The target was a heavy metal transporter from the Terrabacteria group, possibly a single domain of it: MRKIARIENLDCAVCAAKLEKAISDIAGVNAASLNFISQRLSLDINDAEYASAVEKIHKVAKKLEPDCVIKGL

The starting nanobody, numbered sequentially along its chain, was: QVQLQESGGGLVQAGGSLRLSCAASGSISDFRWVGWYRQAPGKEREQVAGIKSNGRTSYADSVKGRFTISRDNDTVYLQMNSLKPEDTAVYYCAAISRRLVEAGEFPHYWGQGTQVTVSS

Here is the predicted structure of the unmutated complex.
Amino acid sequence: MRKIARIENLDCAVCAAKLEKAISDIAGVNAASLNFISQRLSLDINDAEYASAVEKIHKVAKKLEPDCVIKGL
Amino acid sequence: QVQLQESGGGLVQAGGSLRLSCAASGSISDFRWVGWYRQAPGKEREQVAGIKSNGRTSYADSVKGRFTISRDNDTVYLQMNSLKPEDTAVYYCAAISRRLVEAGEFPHYWGQGTQVTVSS
Repeated sequence: MRKIARIENLDCAVCAAKLEKAISDIAGVNAASLNFISQRLSLDINDAEYASAVEKIHKVAKKLEPDCVIKGL
Repeated sequence: QVQLQESGGGLVQAGGSLRLSCAASGSISDFRWVGWYRQAPGKEREQVAGIKSNGRTSYADSVKGRFTISRDNDTVYLQMNSLKPEDTAVYYCAAISRRLVEAGEFPHYWGQGTQVTVSS
């Protein structure tokens, strides 16, 4: 399942790179790309694991960037 | 132009083993993810196993402990052990590009498929 989400309140390019890596390492996330300038999070997620993967994405974002908000998942 | 070619399918008795191979015309390192899907008659295609460029692997619950995905520079392998009749399907190699298309989506590449048939 391909998804395009938006990340708000992400104001550091190094922080974006760390978040991208952490999301791409999640089980069920086949690929992730986070464009810091456009604040776009592009995802490819295993359909069978979608709900679990989304939960983990939000948890990882909260841990690494407590102020950021992910919309469109 | 990337092409994926599966091999190693065939007929095997229940409890047997098969090893599938997926060769790319380019380098496997050009992909973020390479993996295997399967589609049985009358069923939706499902992701069976995958391996990321960092070496992390994932498996469908139905094959955990029985199937192992691995890779070298040019080839991805699926070792299938303790095969059951319900593993009967066409198995497809798939790859996800490092590059996004303009819409911000990952391009996918697919092989033609290889038949795996497990007799009881």

Nothing was measured here; all structures and outcomes were computed predictions.

The first step made the binder edits W33->F, R56->I and A103->Y. W33 had hydrogen-bonded to target N30, R56 had formed a salt bridge with target D25, and A103 had grazed target I4. The predicted call was better, and the variant became the parent for further edits. F33 and I56 rested against the same partners without the polar bonds, while Y103 brushed target I4 and R40. Those two bonds were apparently dispensable.

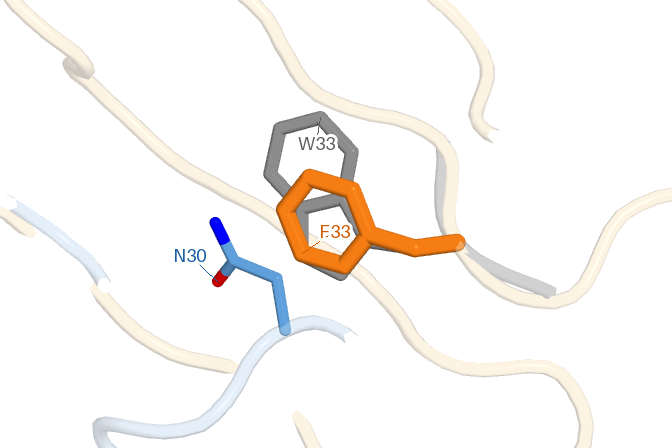
W33->F beside target N30, with the old side chain gray, the new one orange and target residues blue. Throughout, dashed lines are the polar contacts of just the one model drawn; the text counts only contacts that most of the models share.

F33->L and F106->K came next. F33 had lain against target N30, and F106 against the target's strand residues A31, A32, S33, S42 and L43. The modelled interface was far less stable, and the parent stayed. No reliable pose emerged, possibly because lysine put a charge into a patch suited to nonpolar packing.

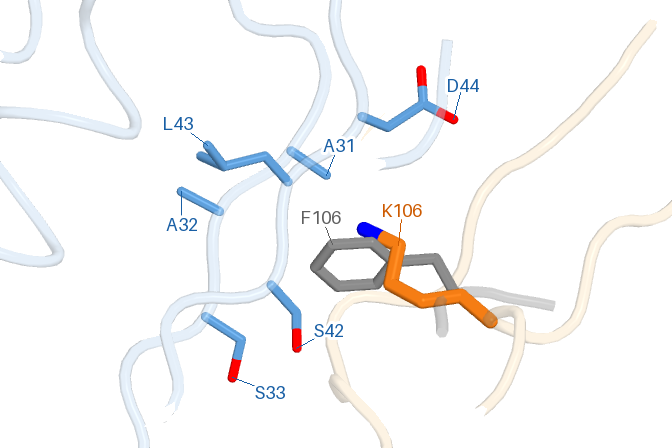
F106->K laid onto the parent's pose, with target A31, A32, S33, S42, L43 and D44.

I56->A and G104->R changed a side chain resting on target D25 and a glycine whose backbone bonded to target S42. The edits made predicted binding weaker and were dropped. R104 kept that bond and added packing with target I4, but A56 held no lasting contact. Lost packing at 56 or arginine's bulk and charge may have outweighed the addition.

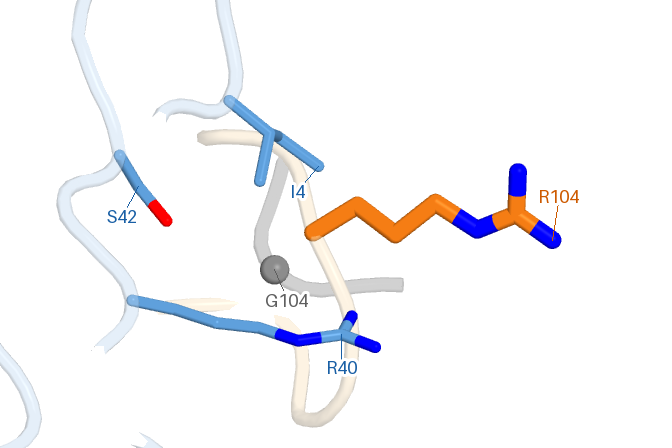
G104->R with target I4, R40 and S42.

G104->D and F106->I altered the same glycine and the CDR3 ring covering the target's strands. The computed call was far worse, so neither was kept. The binder could not be placed with confidence. Isoleucine's branch near the backbone may have fitted poorly, or aspartate may have disturbed the loop.

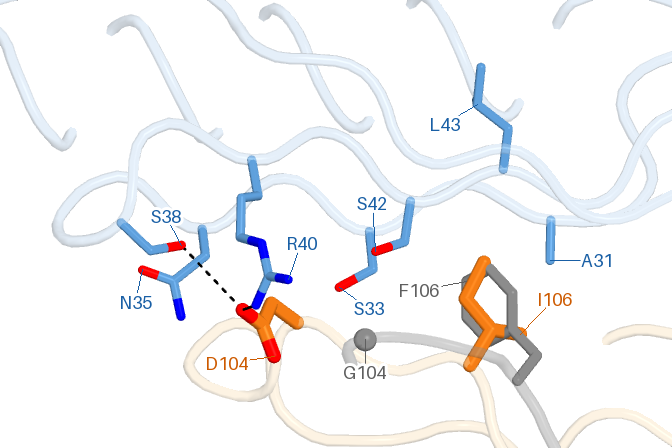
F106->I and G104->D with target A31, S33, N35, S38, R40, S42 and L43.

N54->R and F106->L replaced a CDR2 residue hydrogen-bonded to target D25 and, again, the ring on the strands. The modelled interface was more stable, and this became the parent. L106 touched target A31, S42 and L43, and R54 lay near the like-charged target K21. Binder H108 gained packing with target D44, while I56 left target D25. These contacts did not clearly explain the gain, though leucine may have let CDR3 settle differently.

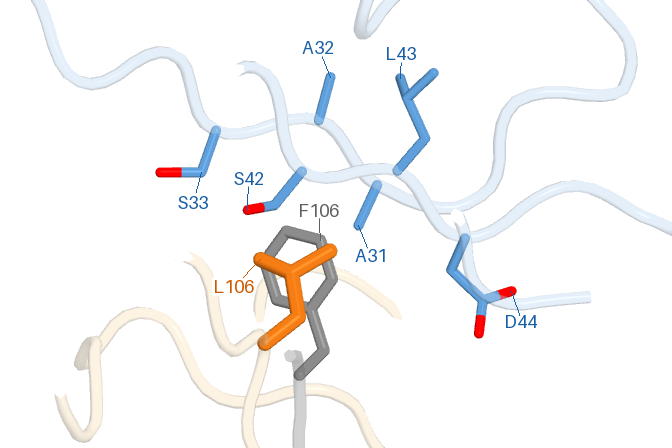
F106->L with target A31, A32, S33, S42, L43 and D44.

F33->A and K52->V shortened two residues that leaned on target N30; K52 had also hydrogen-bonded to the backbone of target S24, I26 and V29. The pair made expected binding far weaker and was discarded. There was no dependable pose. Valine cannot donate lysine's side-chain hydrogen bonds and alanine offers little surface, so either loss could have mattered.

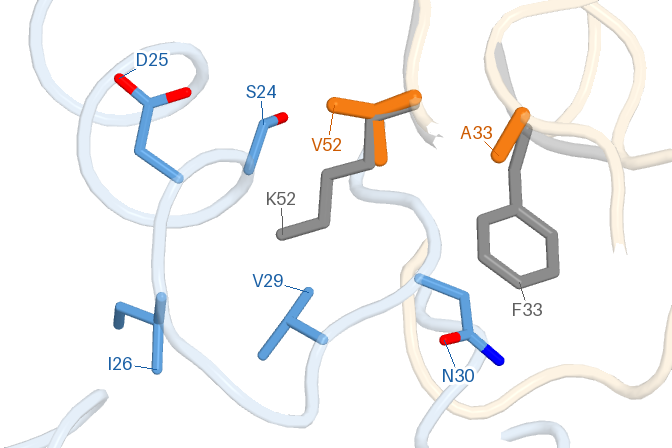
K52->V and F33->A laid onto the parent's pose, with target S24, D25, I26, V29 and N30.

V101->T and P107->W edited two CDR3 residues that had no consistent target contact. The predicted call was better, and both entered the parent. T101 only grazed target R2, and W107 found no steady partner. Binder I56 returned to target D25 and L106 reached target D44, while K52 lost its packing with target N30. The benefit was perhaps indirect, through the loop's shape.

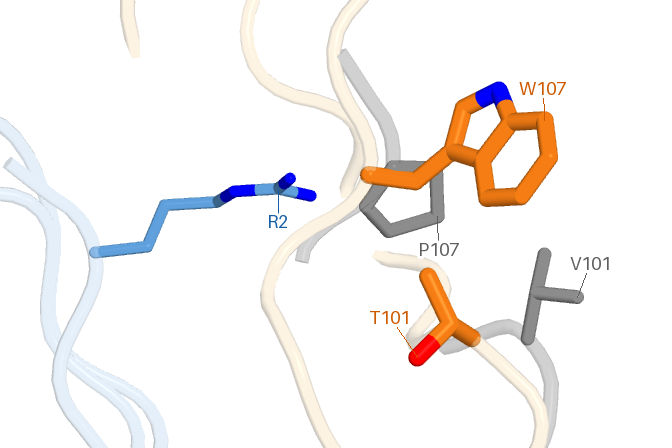
V101->T and P107->W near target R2, with the old binder laid onto the new pose.

The next step combined R54->N, Y103->F and E105->R. In this parent, R54 had packed against target K21 and formed a salt bridge with target D25. Y103 had brushed target I4 and R40, and E105 had paired with target R2 while touching I4. The computed interface was less stable, and the parent stood. N54 hydrogen-bonded to target D25, which binder I56 left; F103 grazed only target R40, and R105 kept only target I4. Losing two salt bridges was a likely cost.

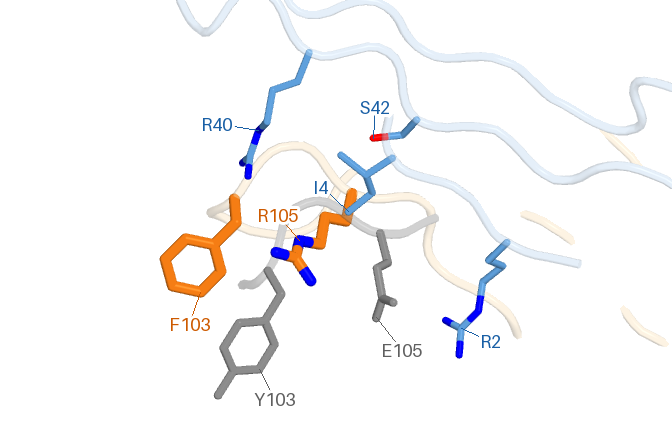
E105->R and Y103->F with target R2, I4, R40 and S42.

I96->Q and L106->V changed two residues that shared target A31 and D44. L106 had also touched target S42 and L43 and bonded through its backbone to target R2. The edits made predicted binding far weaker and were set aside. No trustworthy pose remained, suggesting that this patch tolerated added polarity, a shorter side chain or their combination poorly.

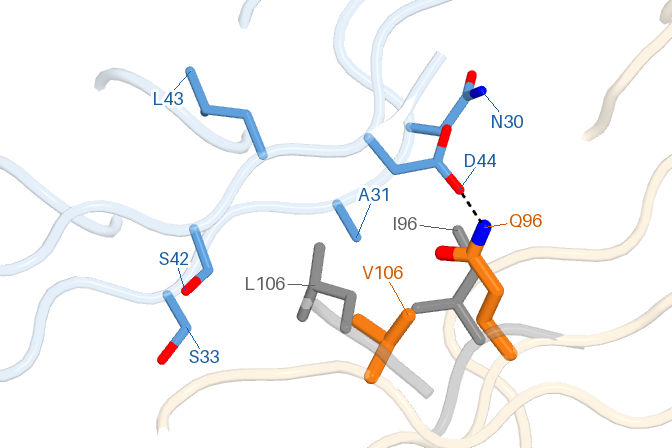
L106->V and I96->Q with target N30, A31, S33, S42, L43 and D44.

R54->F and Y103->H replaced the arginine beside target K21 and D25 and the tyrosine skimming target I4 and R40. The modelled call was worse, leaving the parent unchanged. F54 had no stable contact, H103 grazed only target I4, and binder I56 came off target D25. An uncharged ring probably could not stand in for the salt bridge.

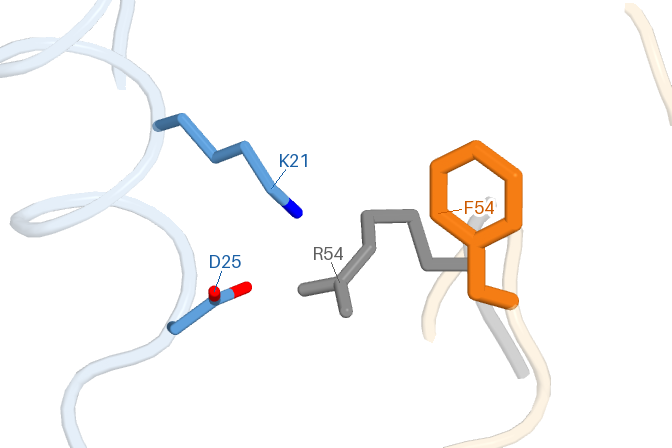
R54->F with target K21 and D25.

R54->G and L106->V trimmed both the partner of target D25 and the leucine on the strands. The predicted interface was far less stable, and neither edit carried forward. G54 made no lasting contact. V106 kept its backbone bond to target R2 but lost all its packing, and binder H108 stopped packing against target D44, although K52 regained target N30. Valine seemed too short for the patch, and the missing salt bridge may have added to the cost.

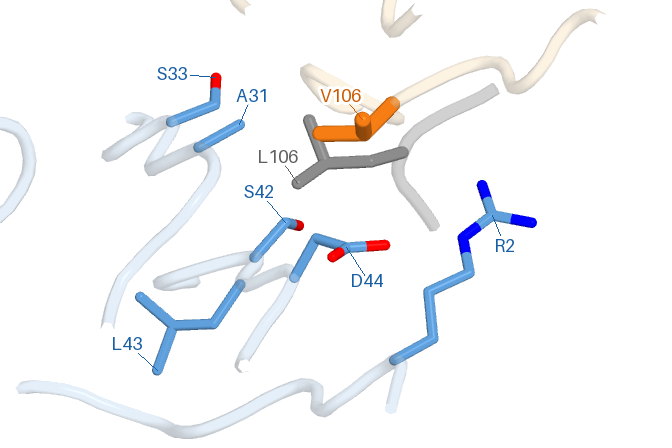
L106->V with target R2, A31, S33, S42, L43 and D44.

R54->L and Y103->M revisited the salt bridge to target D25 and the light contacts with target I4 and R40. They made computed binding weaker and were dropped. L54 found no steady partner, and M103 skimmed target N35 and R40. Binder K52 regained target N30, but I56 left target D25 and G104 lost its bond to target S42. Both loops may have loosened.

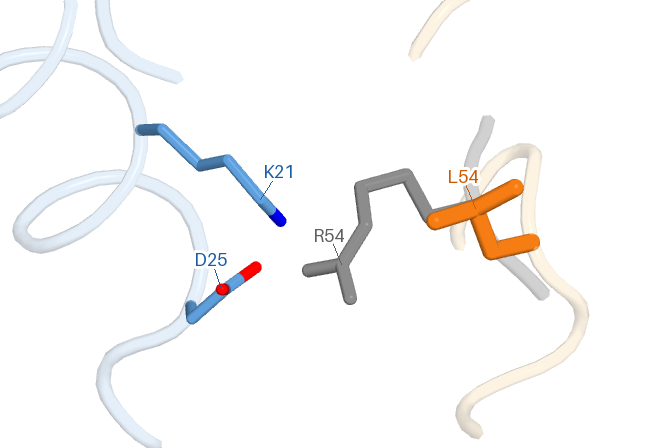
R54->L with target K21 and D25.

F31->L and H108->Q followed. Binder F31 had made no regular contact, whereas H108 had packed against target R2 and D44 and hydrogen-bonded to the latter. The predicted call was better, giving a new parent. Q108 kept that bond and the packing with target R2, L31 remained without a partner, and binder R32 lost its contacts with target A31 and A32. Glutamine apparently sufficed for the polar role, but the contacts did not explain the improvement.

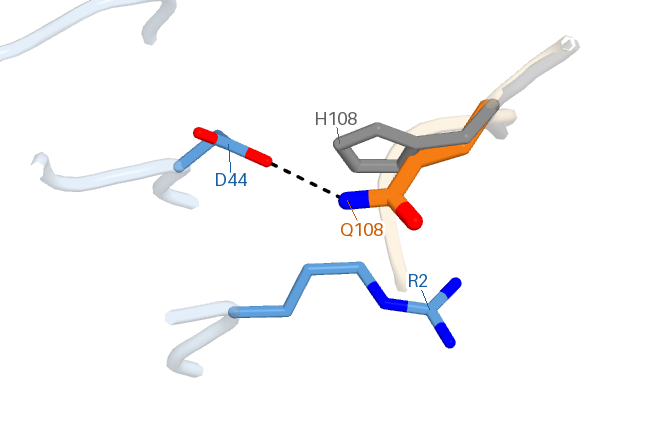
H108->Q with target R2 and D44.

F33->R and L106->Y changed the nonpolar residues on target N30 and the strand patch. The modelled interface was far less stable, so the parent was retained. With no reliable pose, the cause was uncertain: a charge at 33 or tyrosine's extra hydroxyl at 106 may have been hard to bury.

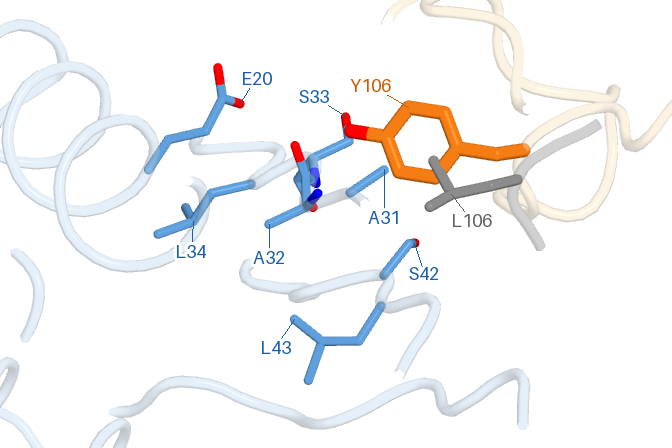
L106->Y laid onto the parent's pose, with target E20, A31, A32, S33, L34, S42 and L43.

F33->W and R54->Y altered the residues contacting target N30 and D25, respectively. They made expected binding weaker and were not kept. W33 restored its hydrogen bond to target N30, but Y54 only brushed target K21 and D25. The recovered bond seemingly did not repay the lost salt bridge.

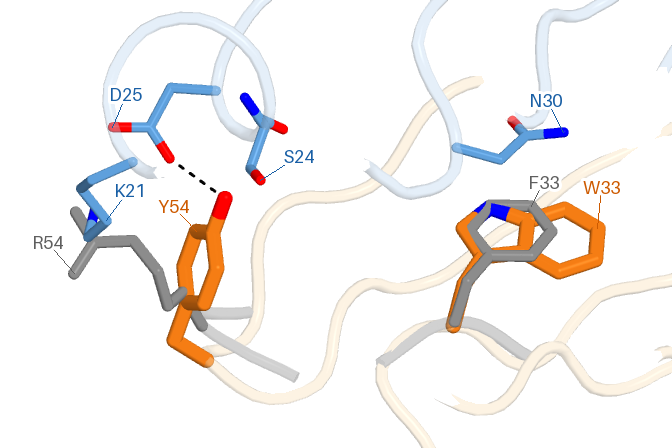
R54->Y and F33->W with target K21, S24, D25 and N30.

R54->N, R99->T and Q108->Y came together. R54 had paired with target D25, R99 had lacked a steady contact, and Q108 had touched target R2 and bonded to D44. The computed call was far worse, and the parent stayed. N54 and Y108 hydrogen-bonded to target D25 and D44, respectively, and binder R32 and K52 recovered earlier contacts. However, G104 and L106 lost their backbone bonds to target S42 and R2, and E105 left target I4, suggesting that CDR3 had shifted on the strands.

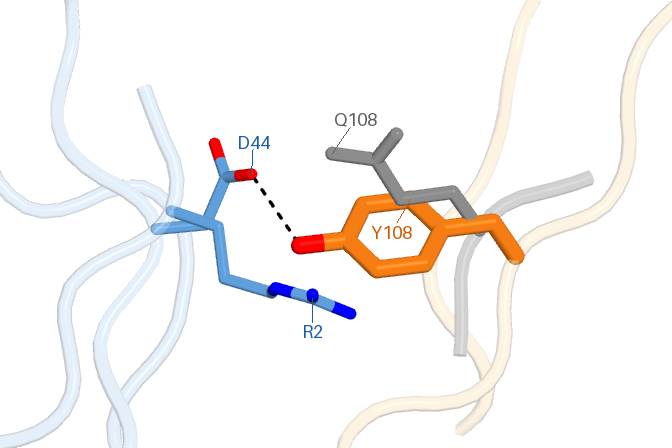
Q108->Y with target R2 and D44.

The best design was the parent formed by F31->L and H108->Q, which also carried W33->F, N54->R, R56->I, V101->T, A103->Y, F106->L and P107->W. It was predicted to be far better than the start, with a confidently modelled interface: QVQLQESGGGLVQAGGSLRLSCAASGSISDLRFVGWYRQAPGKEREQVAGIKSRGITSYADSVKGRFTISRDNDTVYLQMNSLKPEDTAVYYCAAISRRLTEYGELWQYWGQGTQVTVSS

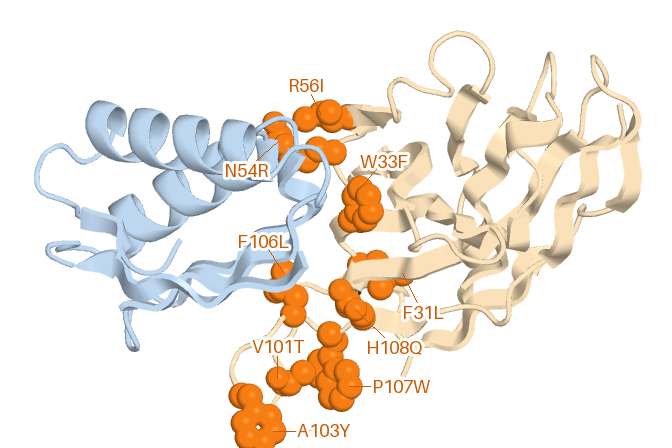
The final complex, with the target pale blue, the binder pale orange and side chains that differ from the start as orange spheres.

The predictions favored a binder that held two areas of this target, though no edit was tested alone. On the target's strands, they favored nonpolar L106 and I96 around target A31 and D44, acidic E105 opposite target R2, and a hydrogen-bonding Q108 beside target D44, with the backbone bonds of G104 and L106 intact. Around the target's helix end, they favored positive R54 and nonpolar I56 at target D25, K52 donating hydrogen bonds to the target backbone, and aromatic F33 on target N30. They disfavored variants that replaced R54 or G104 or reversed the charge at 105. Large losses accompanied lysine, tyrosine, isoleucine or valine at 106, and removal of the ring at 33.